# Side-chain swaps in a minibinder against a lasso peptide biosynthesis B2 protein

The target was the lasso peptide biosynthesis B2 protein of Corynebacterium cystitidis.

Target sequence: MSSFRMFIPRFDFKSHYTSIPAVLLARLLALLPPKFLEVLMRMLSAGTGEIGNKDLEEIHSKVTSCAPRLAGWRGCLPRSIAICLIARGKGCWPDRWAAGARFEAPFAAHAWVENRGEVIAENCGYSAYVPLLTADRGR

Starting sequence of the 64-residue minibinder: MKFIKEYKKKYKEIAKKNGSPKVKKKVKDIIEWANKKEKEVEDIDDITQLRFSFEIGIEYVKRQ

A model of the two together, with the target as the first chain:
Amino acid sequence: MSSFRMFIPRFDFKSHYTSIPAVLLARLLALLPPKFLEVLMRMLSAGTGEIGNKDLEEIHSKVTSCAPRLAGWRGCLPRSIAICLIARGKGCWPDRWAAGARFEAPFAAHAWVENRGEVIAENCGYSAYVPLLTADRGR
Amino acid sequence: MKFIKEYKKKYKEIAKKNGSPKVKKKVKDIIEWANKKEKEVEDIDDITQLRFSFEIGIEYVKRQ
């Protein structure tokens, strides 16, 4: 993707070598009790800058390429954490990391990333979720 | 699985304590989901997602 570096932050500088550690750490963090995870994610969101939707979609693609197992619906928690960790490594954070539950049947719990009013690279339907845990850029 | 049975028991206690029709309906929905997911568990990532989902569901129903 060398043709994009004029319009895209230096997102892919060392990004290939950092995706694997971020995925591994995210899988470990996904084991935490959710309220502790929320506190940690809020701490990581501090002192960060904005990031564009295209950059977040590229991060999502790298995470799922690095760990195809995380591409599916059931991988949403470690996937969302990994996206945030990679963004943090670049000094950035999405507008919101969130986890929540669908308010209508059938039950589902999910974790996702929001930016500029959009849910990044996730299937349709997240609009029906109540955010119960959040870590926003700048709070 | 034993942890799934423990969560189902916890949800049933919440529904009994609160008594609300909305909470009871949501607990029923979650237990149906859990019965389906128990048959689909294959590895540690599935277990992690299930525990996360149960905990999120508990938080959700307690706020009802």

All structures, and every judgment of whether a swap strengthened, weakened or maintained binding, were computed rather than measured.

## 1. K26->M, I31->G and D43->T

In the starting binder, which served as the first lead, K26 on helix 2 grazed target residues R102 to A105, and I31 had no lasting target contact. Binder loop residue D43 formed a salt bridge with target R69.

The takeaway for these swaps was that predicted binding deteriorated. Binder M26 rested against target F103, but neither G31 nor T43 engaged the target, and binder D45 also lost its bridge to R69. Glycine may have destabilized the helix, although the swaps' effects could not be separated.

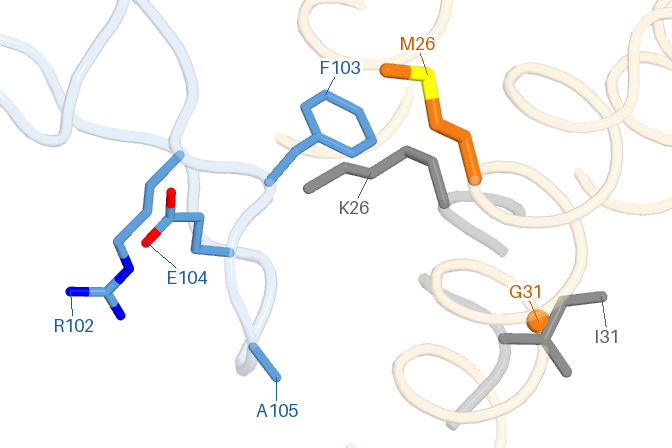
Swaps K26->M and I31->G, with old side chains in gray, new ones in orange, and target R102, F103, E104 and A105 in blue. Each close-up shows one of several predicted models, with close polar atoms joined by dashes; the text goes by what most predictions agree on, which may be fewer bonds.

## 2. D46->E, Q49->E and Y60->V

On binder helix 3, D46 and Q49 lay against target R74, with D46 also forming a salt bridge to it. Binder Y60 contacted target A101, F103, V130 and L132.

Against the target, this design was predicted to perform far worse than the current lead. Binder E46 kept the bridge, but E49 only skimmed the surface and V60 retained just F103. Binder F52 lost target A109 and H110, while K26 gained a hydrogen bond to the F103 backbone. Reduced packing along helix 3 was a plausible cause, with no single swap identifiable as responsible.

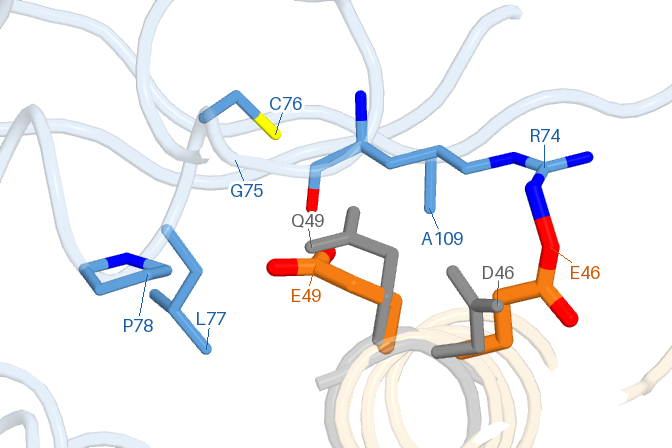
Swaps Q49->E and D46->E with target R74 to P78 and A109.

## 3. F52->K

Binder F52, on helix 3, sat against a largely nonpolar patch formed by target L77, A99, A109 and H110.

The F52->K design's computed affinity appeared far lower than that of the current lead. Binder K52 touched target L31 and L77 and hydrogen-bonded to the L32 backbone, leaving the rest of the patch. Elsewhere, binder W33, K37 and Q49 gained contact with target W73, and Y60 lost target V130. A flexible, charged chain probably could not replace the ring's hydrophobic packing.

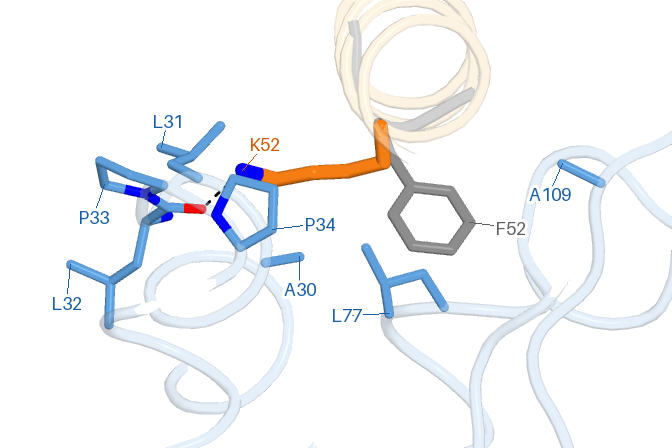
Swap F52->K with target A30 to P34, L77 and A109.

## 4. F52->E

This design put an acid in place of the same binder ring, which had covered target L77, A99, A109 and H110.

For F52->E, the result was a sharp deterioration in predicted binding. The binder could not be placed reliably on the target, so no new contacts could be described. The cost of burying a carboxylate on a nonpolar surface was a likely explanation.

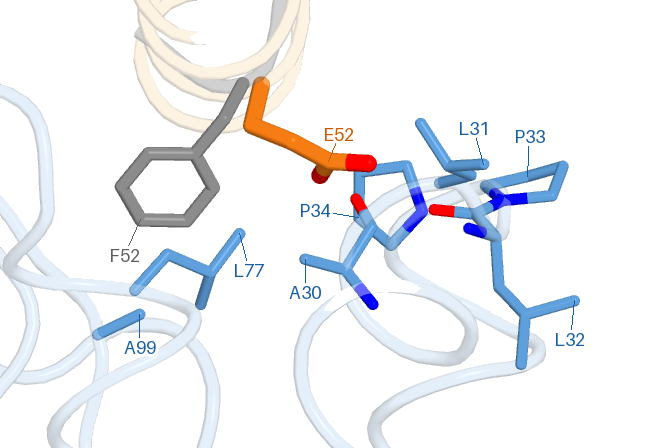
Swap F52->E with target A30 to P34, L77 and A99.

## 5. D45->E

Binder D45, near the start of helix 3, formed salt bridges with target R27 and R69.

The D45->E design performed on par with the current lead in the predictions and was not carried forward. Glutamate kept both bridges, suggesting that the flexible arginines could accommodate an acid one methylene longer.

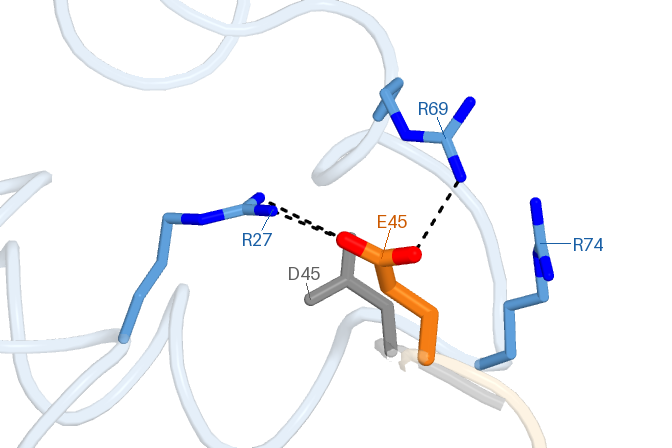
Swap D45->E with target R27, R69 and R74.

## 6. F52->R

Arginine replaced binder F52, the helix 3 residue seated on target L77, A99, A109 and H110.

Modelled affinity seemed far lower than that of the current lead. Binder R52 kept L77 and hydrogen-bonded to the backbone of target L32. Binder T48 lost target A30 and L31, and I56 lost target A101, although Q49 and Y60 gained contacts. Together with the lysine and glutamate results, this suggested that position 52 needed hydrophobic bulk and tolerated neither charge.

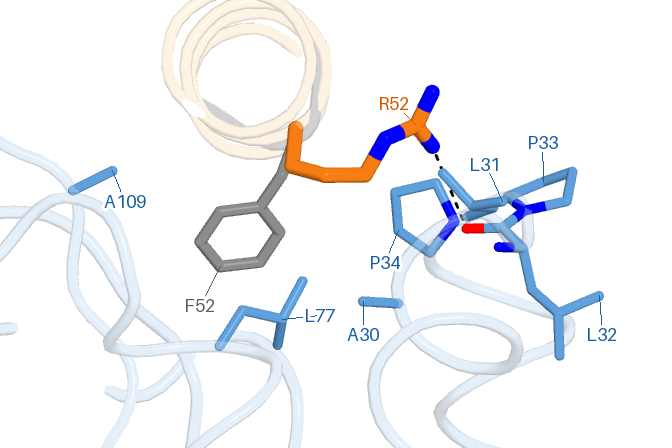
Swap F52->R with target A30 to P34, L77 and A109.

## 7. S53->I

Binder S53, a small residue on helix 3, made only glancing contact with target F107 and A109.

The finding for S53->I was that predicted binding deteriorated greatly. Isoleucine packed against both target residues, so the contacts alone did not explain the loss. Its branched side chain may have been too bulky for the space between the proteins.

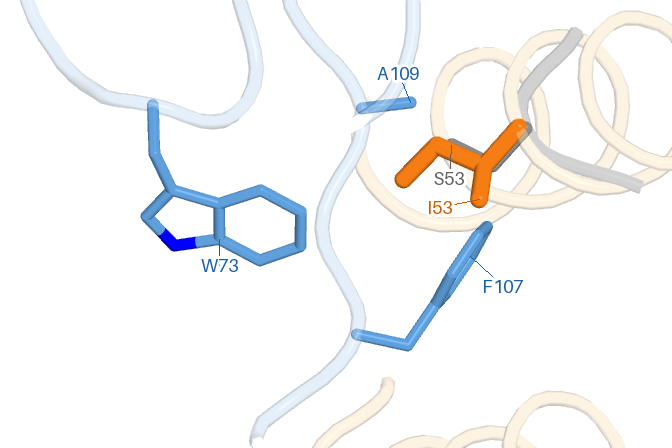
Swap S53->I with target W73, F107 and A109.

## 8. W33->F

Binder W33, on helix 2, leaned against F107 in a target loop.

Against the target, the W33->F design was predicted to outperform the current lead, and it took that role. Binder F33 kept the F107 contact, while Q49 gained target W73 and Y60 stopped packing against target F103. The smaller ring may have preserved aromatic packing while letting the helices settle more favorably.

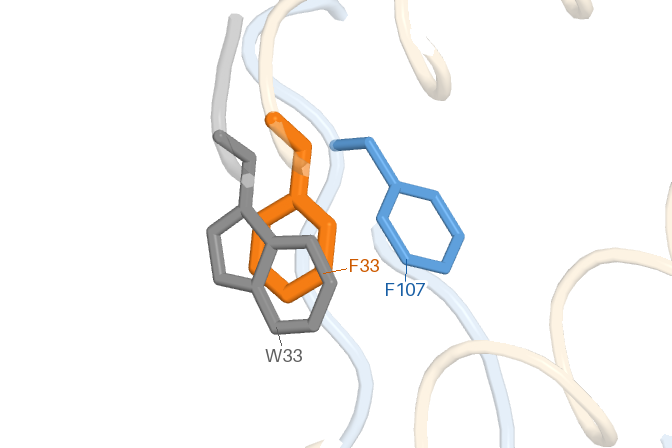
Swap W33->F with target F107.

## 9. K37->E

In the current lead, now carrying F33, binder K37 on helix 2 only brushed target W73.

The K37->E design's computed affinity seemed about the same as that of the current lead, and the swap was not kept. Binder E37 formed a salt bridge with target R74, but D43 lost its own bridge to R74 and Q49 lost target W73. The gain and losses may have cancelled.

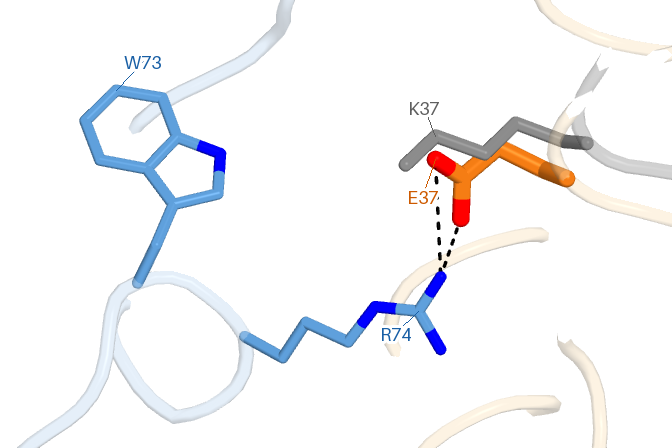
Swap K37->E with target W73 and R74.

## 10. Y60->L

Binder Y60, late in helix 3, contacted target A101 and L132 in the current lead and hydrogen-bonded to the backbone of target F103.

The takeaway for Y60->L was that predicted binding improved, making this design the current lead. Leucine kept A101 and L132 and added target F107. Binder F52 gained target P34, while D43 lost its bridge to target R74. A nonpolar fit at this site apparently mattered more than the tyrosine's hydrogen bond.

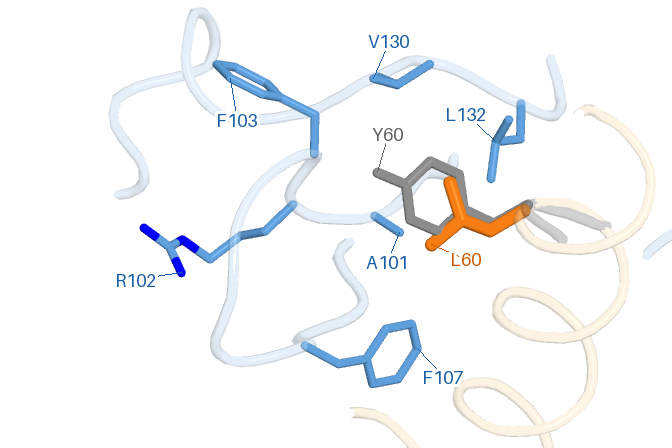
Swap Y60->L with target A101, R102, F103, F107, V130 and L132.

## 11. L60->I

The newly adopted binder L60, nestled among target A101, F107 and L132, was exchanged for its isomer.

The L60->I design was predicted to perform worse than the current lead, so leucine stayed. Isoleucine reached the same residues, but binder F52 lost target P34 and binder E59 lost target L132. Branching next to the backbone may have altered how helix 3 sat, a reading also compatible with the earlier design containing V60.

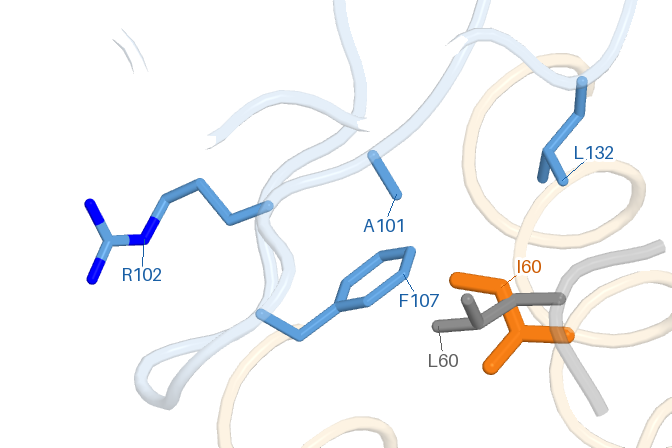
Swap L60->I with target A101, R102, F107 and L132.

## 12. K5->E, N35->D and E55->Q

Binder K5 on helix 1 and N35 on helix 2 had no persistent target contacts, whereas E55 on helix 3 lay against target P34.

This design's modelled affinity appeared lower than that of the current lead. Binder E5 and D35 stayed off the interface, and Q55 kept P34. Binder F52 lost P34, and D43 regained its bridge to target R74. These modest shifts neither clearly explained the decline nor singled out a swap.

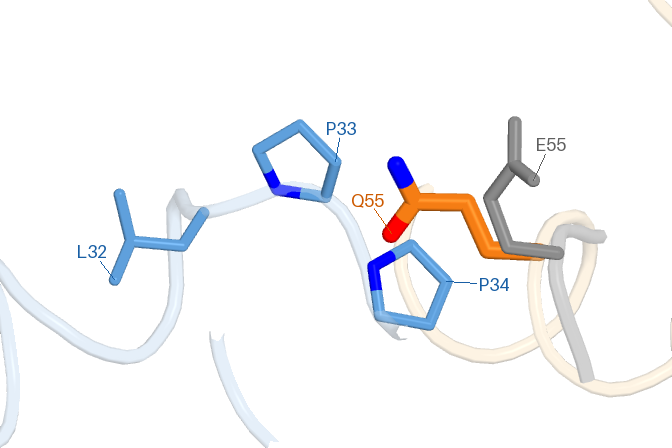
Swap E55->Q with target L32, P33 and P34.

## 13. F33->I, E40->A and E55->T

On binder helix 2, F33 contacted target F107 and E40 formed a salt bridge with target R74. On helix 3, E55 touched target P34.

The result for these swaps was a large drop in predicted binding. Binder I33 scarcely reached target P106 and F107, and A40 made no lasting contact. Binder T55 kept P34, F52 lost it, and D43 bridged to R74. Losing the aromatic packing and the E40 charge pair could both have contributed, but neither was tested alone.

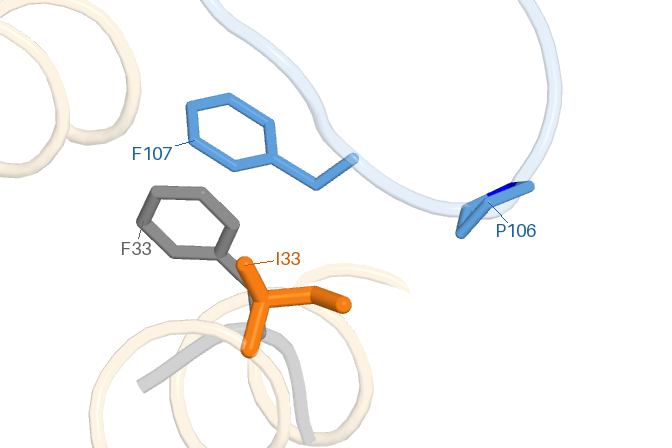
Swap F33->I with target P106 and F107.

## 14. K37->E, Q49->Y and E59->I

In the current lead, binder K37 on helix 2 held a positive charge near target R74, which Q49 on helix 3 also touched. Farther along helix 3, E59 contacted target K35 and L132 and formed a salt bridge with K35.

Against the target, this design was predicted to perform better than the current lead and replaced it. Binder E37 bridged to R74, and E40 gained a backbone hydrogen bond with it. Binder Y49 lay against target R74 and C76 and hydrogen-bonded to target W73 and the A109 backbone. Binder I59 gave up the salt bridge but contacted target K35, L132 and L133, while F52 lost target P34.

Relief of charge repulsion, new hydrogen bonds and wider nonpolar contact could all have helped. K37->E alone had been neutral in an earlier lead, suggesting that the gain involved the other swaps or the combination.

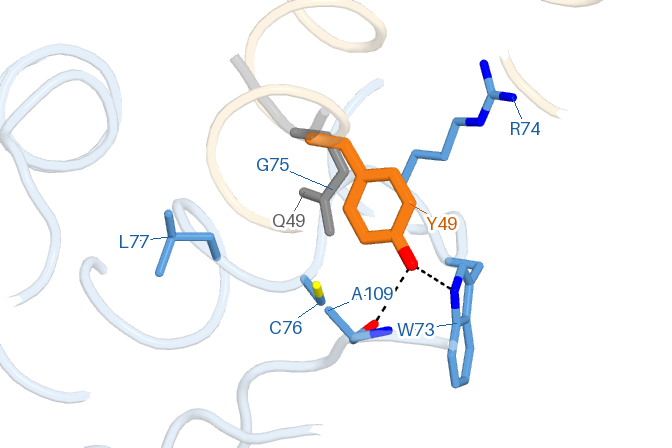
Swap Q49->Y with target W73 to L77 and A109.

## 15. K16->E

Binder K16, on helix 1, made no stable contact with the target.

The K16->E design's expected affinity seemed to match that of the current lead, which was retained. Binder E16 also stayed off the interface, although K26 lost a hydrogen bond to the backbone of target F103. The reversed charge was probably too remote to matter.

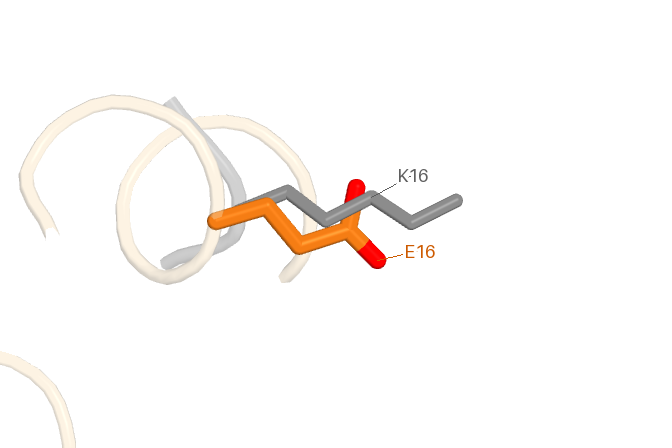
Swap K16->E, with no target residue near enough to be drawn.

## 16. D43->T

Binder D43, in the loop before helix 3, formed a salt bridge with target R69.

The takeaway for D43->T was that predicted binding held steady, and the current lead stayed. Threonine only grazed R69, and binder I56 lost target A99. The bridge thus appeared dispensable here, hinting that the decline in design 1 involved its other swaps, although the surrounding sequence differed.

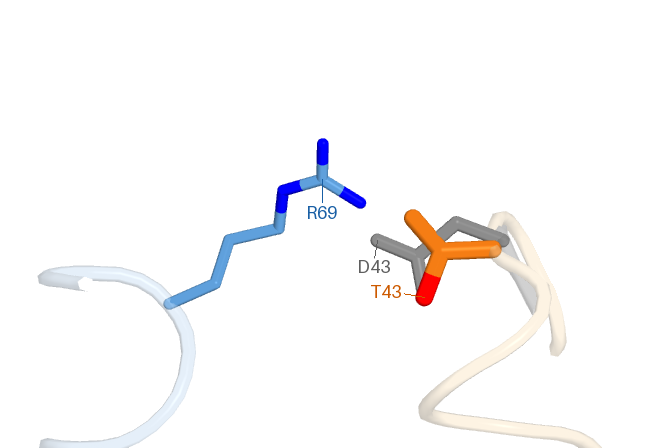
Swap D43->T with target R69.

## The final design and what the predictions favored

Design 14 was the best overall, carrying W33->F, K37->E, Q49->Y, E59->I and Y60->L. It was predicted to bind far better than the starting binder, with a confidently modelled interface.

Final sequence: MKFIKEYKKKYKEIAKKNGSPKVKKKVKDIIEFANKEEKEVEDIDDITYLRFSFEIGIILVKRQ

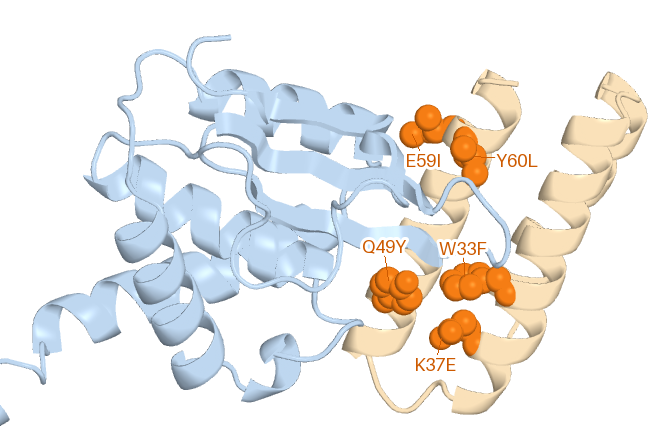
The whole final complex, with the target in pale blue, the binder in pale orange and side chains that differ from the start as orange spheres.

The predictions favored a hydrophobic face on binder helix 3, with F52 on the target patch around L77 and A109, I56 across target A99 to A101, and I59 and L60 against target L132. Leucine suited position 60 better than tyrosine or isoleucine. On helix 2, binder D29, I30 and F33 gathered around target F107, with phenylalanine preferred to tryptophan at position 33.

Beside this core, the favored design met the target's arginines with acids: binder E37 and D46 paired with target R74, and D45 with target R27. Either acid served at position 45, and the charge at position 43 was optional. As part of a favorable combination, binder Y49 supplied both packing and hydrogen bonds near target W73 and R74.

The predictions argued most clearly against a charged residue at binder position 52 or a bulky isoleucine in place of S53. Combinations that put glycine into helix 2, or removed the ring at position 33 along with the acid at position 40, were also disfavored.